The surface that the nanobody covers on this target, a MurR/RpiR family transcriptional regulator from Bacilli (possibly a single domain of it), is mostly helical. It combines a stretch of basic and hydrophobic side chains near the N terminus with a loop and a helix farther along the chain. All structures and binding changes described here are computational predictions, not experimental observations.

Target sequence: MSHNYLQKLLFPRRKHFNDTENLIADHLLKLGGDVVNKTLSSLSEEIGVSEATIFKFVKKIGFEGFQNFRISKFLLLQTSEKIFHTRVN

Starting nanobody, numbered sequentially rather than by an antibody scheme: EVQLVESGGGTVQPGGSLRLSCEVSGTGFSILVMGWDRQAPGKQRELVATISNEGDTGYADSVKGRFAISRDKDKNTVYLEMNNLKPEDTAVYYCDVVYVPPRTLLVLESWGQGTQVTVSS

Computed backbone of the complex, before any changes:
């Protein structure tokens, strides 16, 4: 299962996060797949930070925007999206 | 399409060392993170080590101080140096990549079919 994909994005970068960014990261990891049902407005209320701050964080970790984050997460949840490509030299 | 080629697995004695490598190839993609997962018989897949495109690393607690992840400066190739190997390190090791496909705004994940590492006396 690819449920760890957000953890993989965050794990090596955590040391560069400020306290607010860590709050956002922890919340998104706790939500897991449920994030596909959230809006920026609802996340802003749940975390206690502005929508702009959440948007900037999502861009910082590699997504074009919040909708692209949700769509990427949704696609990974809907398919057994592991694509195994192995080649022996 | 992104393609991953893993190598370097094998059988070693406890206390031994192995070096895994994985080349990620394809056209026009951008890598955000590369890394290694492993899956032992009868267990769930677990994260072992990651390295970001900026060179930042993360390790599972069970491998800290024994494993080192690195990447080739000129290629999309990631290495896992495994030292002081223990029987509990026996697993299939999967290279993985989190990437942006060409001409998209998506962030996806792919990984290979794995390479076997066996630590036994």
């Amino acid at each position: 299962m690819s449920h760890n994909y957000l953890q993989k994005l965050l794990f090596p970068r955590r040391k560069h996060f400020n306290d607010t960014e860590n709050l956002i990261a922890d919340h998104l990891l706790k939500l897991g797949g449920d994030v596909v049902n959230k809006t920026l407005s609802s996340l802003s209320e749940e975390i206690g930070v502005s929508e702009a701050t959440i948007f900037k964080f999502v861009k910082k970790i590699g997504f074009e925007g919040f909708q692209n984050f949700r769509i990427s997460k949704f696609l990974l949840l809907q398919t057994s999206e592991k694509i195994f490509h192995t080649r022996v030299n | 399409e992104v393609q991953l080629v893993e190598s370097g697995g094998g059988t070693v004695q406890p206390g031994g060392s192995l070096r895994l490598s994985c080349e990620v190839s394809g056209t026009g993609f951008s890598i955000l993170v590369m890394g290694w997962d492993r899956q032992a018989p009868g267990k769930q897949r677990e994260l072992v080590a990651t390295i970001s495109n900026e060179g930042d690393t993360g390790y599972a607690d069970s491998v800290k101080g024994r494993f080192a992840i690195s990447r080739d400066k000129d290629k999309n190739t990631v290495y896992l140096e495994m030292n002081n190997l223990k029987p509990e390190d026996t697993a299939v090791y999967y290279c993985d990549v989190v990437y942006v496909p060409p001409r998209t705004l998506l962030v996806l994940e792919s990984w290979g079919q794995g390479t076997q590492v066996t630590v036994s006396s």

At the start, the nanobody's D37, D96 and E109 form salt bridges with target K8. CDR1 lies against target L9 and G62, CDR2 covers P12, R13, K15 and H16, and CDR3 reaches Y5, F63, E64 and the helix bearing S72. Each candidate is made from, and compared with, the template, meaning the best design so far. Mutations are always in the nanobody.

The first candidate is V33A/G58W/E109Y. V33 in CDR1 rests on target K8 and L9, G58 in CDR2 only grazes F11 and P12, and E109 in CDR3 lies on Y5 while pairing with K8. Predicted affinity increases, and this becomes the template. In a shifted pose, W58 covers F11 and P12, Y109 lies against Y5, K8 and L76, and A33 makes little contact. The added aromatic surface probably outweighs the lost salt bridge, though no single mutation can be credited.

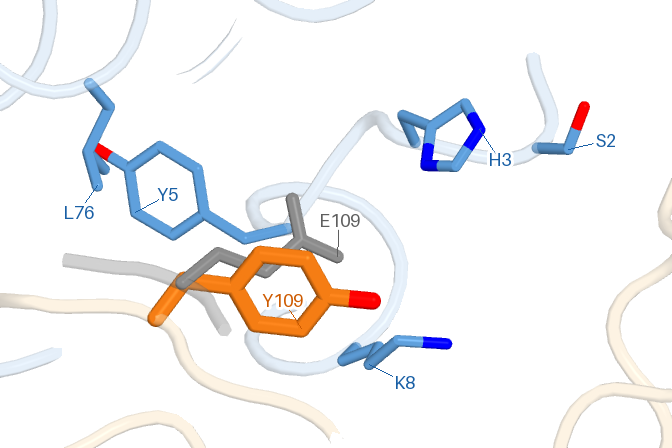
E109Y with target Y5, K8 and L76, showing the old side chain in gray, the new one in orange and target residues in blue. Dashes in these pictures mark polar contacts in a single prediction; the text follows the consensus of the predictions, so the two can differ.

A33Y/T57E/W58L alters A33, which skims target K8 and L9, T57 in CDR2, which skims P12, and W58, which covers F11 and P12. Predicted affinity decreases sharply. No reliable pose emerges, so there are no contacts to interpret. Crowding by Y33 and loss of the tryptophan ring are both possible causes.

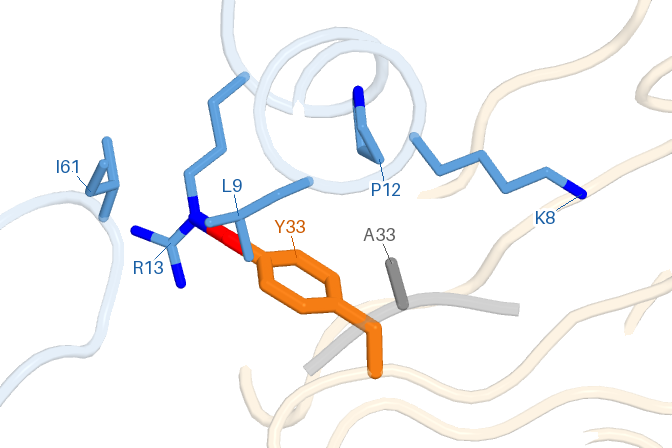
A33Y with target K8, L9, P12 and R13.

W58G/L105G/Y109E restores two starting residues and removes the CDR3 leucine that leans on target E64. In the template, W58 contacts F11 and P12, and Y109 contacts Y5, K8 and L76. The result is a decrease in predicted affinity. G58 hardly reaches the target, G105 makes a backbone hydrogen bond to N68, and E109 regains the K8 salt bridge. These polar gains apparently do not repay the lost packing.

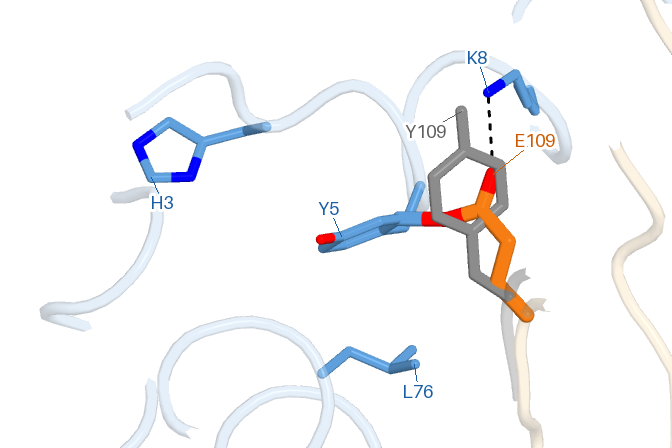
Y109E with target Y5, K8 and L76.

Next comes T50D/V107S/Y109W. T50 in CDR2 sits against target K8 and P12, V107 in CDR3 touches F63 and hydrogen-bonds to S72 through its backbone, and Y109 lies on Y5, K8 and L76. There is a large decrease in predicted affinity, and the nanobody cannot be placed with confidence. Putting polar groups at two packing positions may be costly, but this remains a guess.

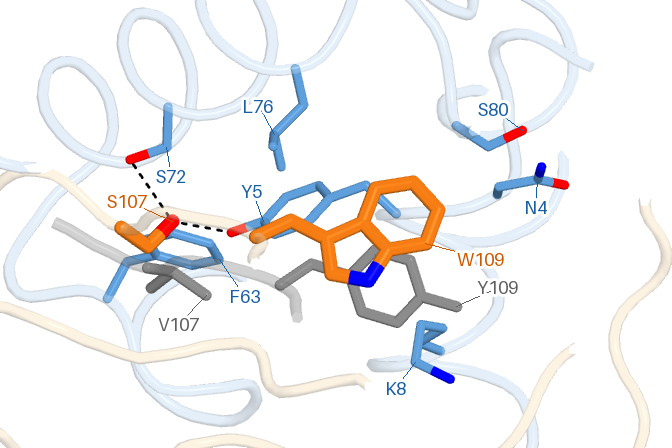
Y109W and V107S with target Y5, K8, F63, S72 and L76.

T50E/V107M lengthens both T50, on target K8 and P12, and V107, beside F63 and S72. Predicted affinity decreases. The nanobody moves: E50 hydrogen-bonds to Q7, M107 meets L9 and F84 instead, and binder L108 reaches I83. Binder D56 loses a salt bridge with K15, and binder L106 leaves L75. The longer side chains may not fit the previous arrangement.

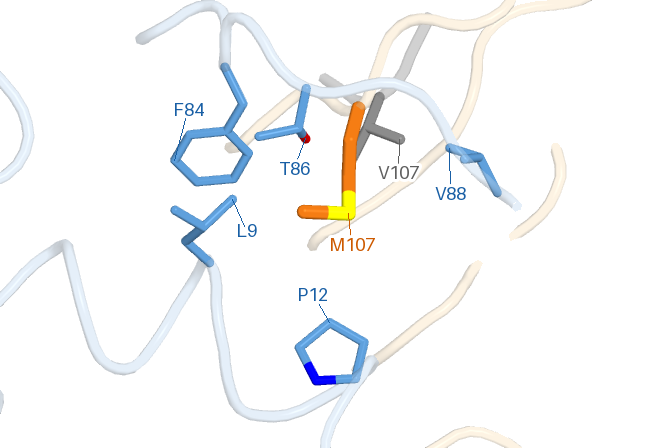
V107M, with the old binder laid onto the new pose, beside target L9, P12 and F84.

In S52A/L105H, the CDR2 serine being replaced lies on target P12 and R13, and the CDR3 leucine on E64. Predicted affinity increases, so both mutations join the template. A52 keeps the serine's contacts, while H105 lies against both E64 and N68 and makes a backbone hydrogen bond to N68. Glycine makes that bond too, so any advantage of histidine probably comes from its polar ring fitting these polar neighbours. Alanine may also contribute by suiting the nonpolar ring of P12.

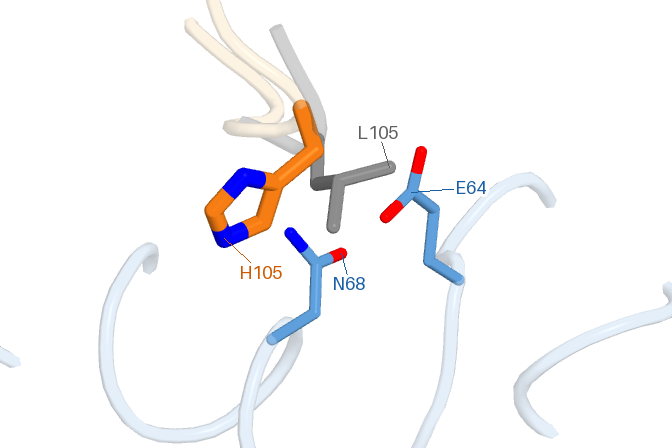
L105H with target E64 and N68.

E54G/T57A/Y109E acts on E54 in CDR2, which forms a salt bridge with target R13, on T57, whose backbone now bonds to K15, and on Y109, here against H3, Y5 and K8. For this candidate, predicted affinity decreases. G54 has no lasting contact and A57 only brushes P12 and K15. E109 pairs with K8 and binder N53 bonds to R13, but these seem poor compensation for the R13 salt bridge and the tyrosine ring.

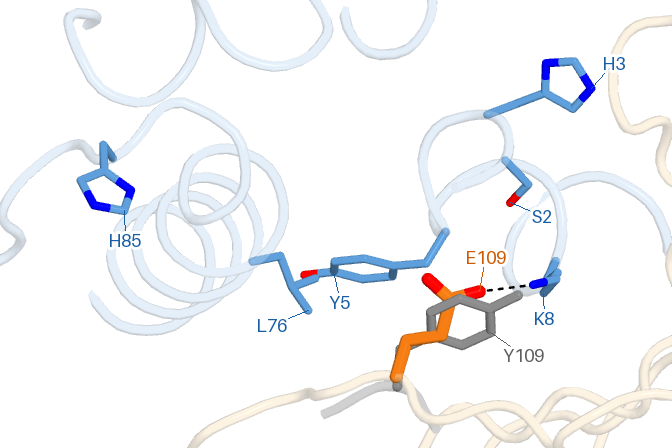
Y109E with target H3, Y5, K8 and L76.

D96T/V98M/Y109E lies wholly in CDR3, where D96 pairs with target K8, V98 touches Y5, K8 and L9, and Y109 touches H3, Y5 and K8. A decrease in predicted affinity follows. The pose shifts, T96 offers K8 a neutral hydrogen bond, and M98 keeps the valine's partners. E109 forms a salt bridge with K8, so moving the charge from 96 to 109 may be a poor trade when it also costs the ring.

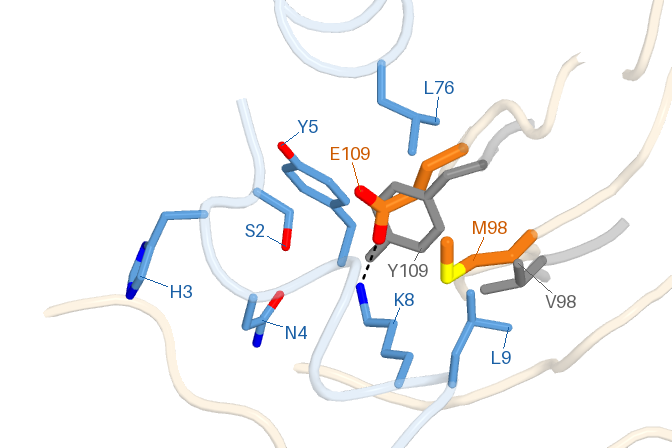
Y109E and V98M with target H3, Y5, K8 and L9.

Y59N/P102R/L108E changes one CDR2 residue and two in CDR3, none in sustained contact with the target. Predicted affinity increases, and the candidate is adopted as the template. The new residues make no sustained contact either, and binder L106 loses its contact with target L75. The contacts do not explain this result, although an effect on loop shape or surface polarity is possible.

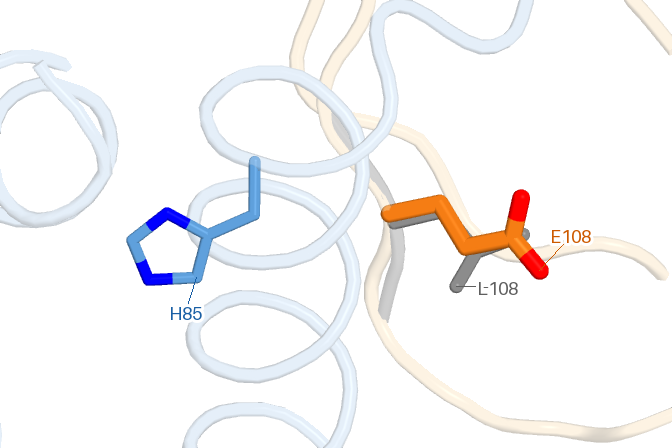
L108E with target H85.

H105A/Y109M replaces two rings. H105 now hydrogen-bonds to target E64 as well as resting on it, and Y109 lies on Y5 and K8. The computed affinity decreases. A105 keeps the backbone bond to N68 but cannot bond to E64. M109 retains the tyrosine's partners and binder L106 gains N68, yet binder V98 and V107 both lose Y5. The missing hydrogen bond and looser packing around Y5 could each contribute.

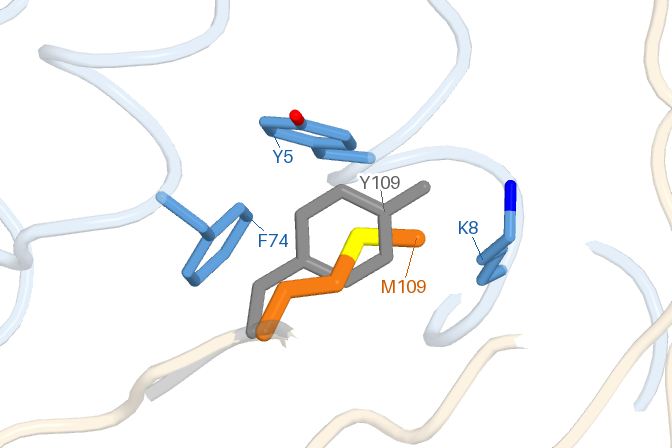
Y109M, with the old binder laid onto the new pose, beside target Y5, K8 and F74.

L32D/D56T/Y109N spans all three CDRs. L32 rests on target L9 and G62 with a backbone bond to R13, D56 lies on P12 and K15 and bonds to H16, and Y109 covers Y5 and K8. Predicted affinity decreases steeply. D32 loses G62, T56 bonds to the backbone of P12 instead of H16, and N109 touches only Y5. All three sites lose packing, and a carboxylate beside the hydrophobic L9 is probably unfavorable.

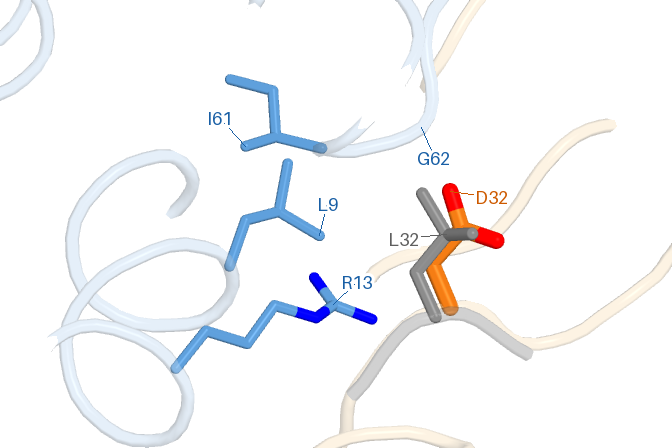
L32D with target L9, R13 and G62.

L32Y/E54D enlarges the leucine on target L9 and G62 and shortens the glutamate paired with R13. Here the decrease in predicted affinity is large. D54 keeps the salt bridge. Y32 leaves L9 for G62 and F63, bonding to the G62 backbone, and binder H105 loses its hold on E64. The tyrosine may be too long for this site and disturb the neighbouring contacts, though the shorter acid could also matter.

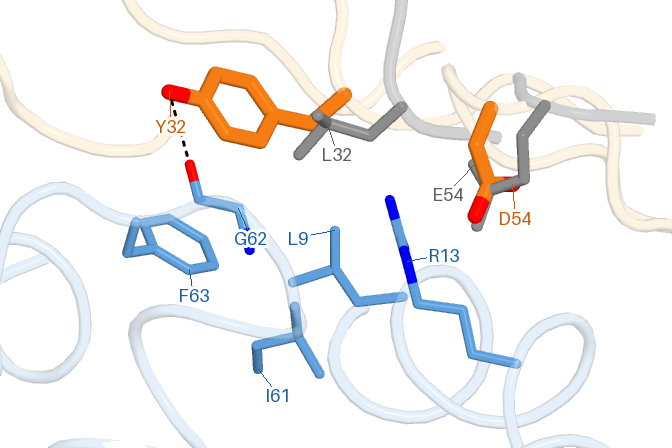
L32Y and E54D with target L9, R13, G62 and F63.

L32Y/H105G/Y109E replaces L32 on target L9 and G62, H105 on E64 and N68, and Y109 on Y5 and K8. Predicted affinity decreases by a wide margin. Y32 again trades L9 for F63, G105 keeps only the backbone bond to N68, and E109 pairs with K8. Binder L106 loses I71 and binder V107 loses its bond to S72, suggesting that CDR3 loosens from that helix.

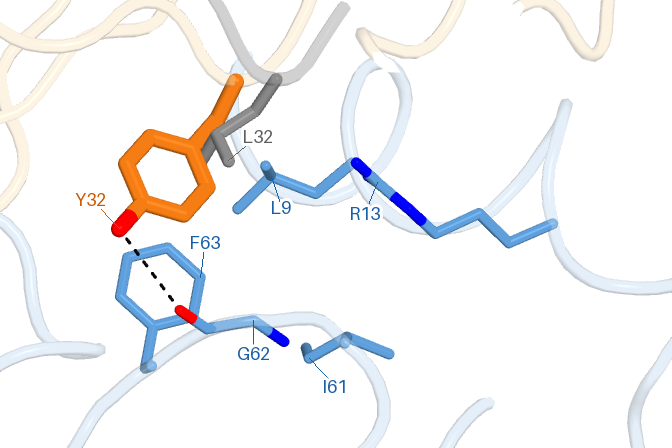
L32Y with target L9, R13, G62 and F63.

With E54P/V107I/Y109S, the affected residues are E54, paired with target R13, V107, on Y5 and F63 with its backbone bonded to S72, and Y109, on Y5 and K8. The modelled affinity decreases greatly. In a shifted pose, P54 has no stable contact and S109 scarcely reaches Y5. I107 still meets Y5, F63 and S72, but without the hydrogen bond. Losses at all three sites probably add up.

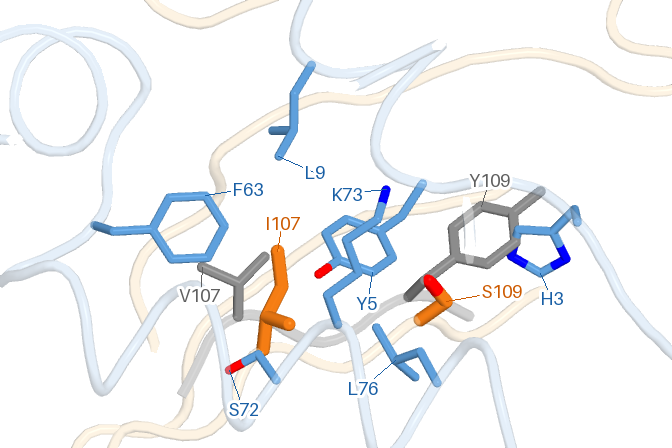
V107I and Y109S with target Y5, F63, S72 and L76.

V98W/H105K swaps the valine against target Y5, K8 and L9 and the histidine bonded to E64. Predicted affinity decreases. W98 additionally reaches L76 and binder Y109 gains a hydrogen bond to K8, but binder V107 loses Y5. K105 rests on E64 without forming a salt bridge or hydrogen bond to it. The tryptophan may crowd the packing around Y5, and opposite charge alone does not seem to replace the histidine's fit.

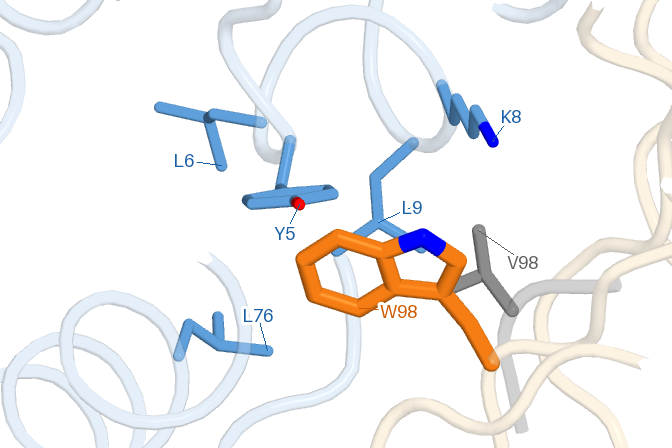
V98W with target Y5, K8, L9 and L76.

D56S/V107L changes D56, which contacts target P12, K15 and H16, and V107, which contacts Y5, F63 and S72. A large decrease in predicted affinity results. S56 keeps P12 and the H16 bond but loses K15, while L107 keeps the valine's contacts and adds L76. Such modest contact changes do not explain so large an effect. Removing an acid beside K15 and forcing a larger side chain in at 107 are possible causes.

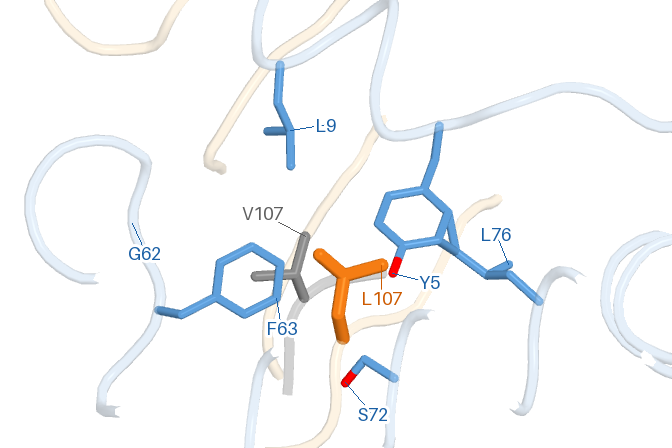
V107L with target Y5, F63, S72 and L76.

I51V/D56S/Y109F trims I51 in CDR2, which only brushes target P12, along with D56, on P12, K15 and H16, and Y109, on Y5 and K8. Predicted affinity decreases. V51 has no regular contact, S56 again loses K15, and F109 keeps the tyrosine's partners. D56S may be a cost shared with the previous candidate, and the milder decrease here casts some suspicion on V107L there.

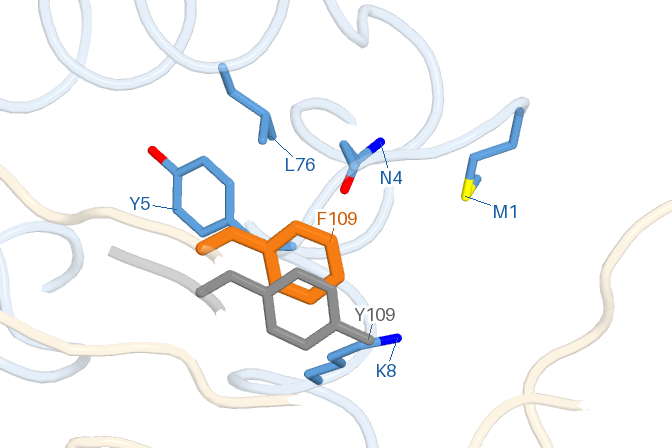
Y109F with target Y5, K8 and L76.

The best design overall comes from the Y59N/P102R/L108E candidate and carries V33A/S52A/G58W/Y59N/P102R/L105H/L108E/E109Y relative to the start. Its predicted affinity shows a large increase over the starting nanobody, and its interface is modelled with moderate confidence.

Final sequence: EVQLVESGGGTVQPGGSLRLSCEVSGTGFSILAMGWDRQAPGKQRELVATIANEGDTWNADSVKGRFAISRDKDKNTVYLEMNNLKPEDTAVYYCDVVYVPRRTHLVEYSWGQGTQVTVSS

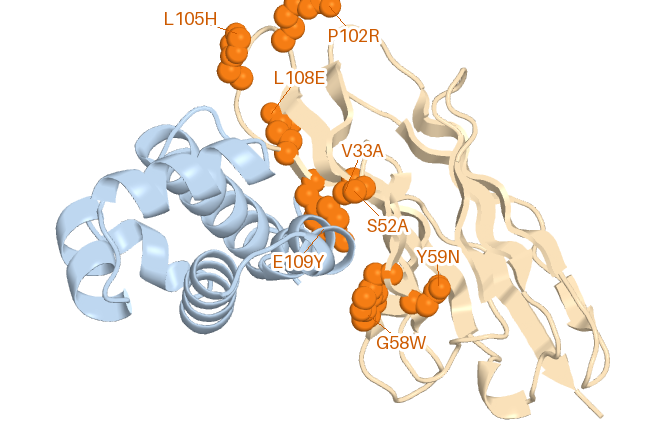
The whole final complex, with the target in pale blue, the binder in pale orange and side chains that differ from the start as orange spheres.

The predictions favor a binder that pairs acids with this target's basic residues and covers the nonpolar surface between them. Binder D37 and D96 pair with target K8, E54 pairs with R13, and D56 lies by K15 while bonding to H16. Aromatic rings are favored at binder 58, with tryptophan over target F11 and P12, and at 109, with tyrosine over Y5 and K8. Binder L32 on target L9, V98 on Y5 and L9, and V107 on Y5 and F63 supply compact hydrophobic packing. Small residues suit binder 50 and 52 beside target P12, and histidine at 105 suits E64 and N68.

The predictions disfavor removing the acids at binder 54, 56 and 96, enlarging 32, 33, 98 or 107, placing acids at 32 or 50, and giving up the rings at 58, 105 or 109, even for an extra salt bridge to target K8. Because every candidate combines mutations, these preferences are inferences from patterns, and none is established for a single residue.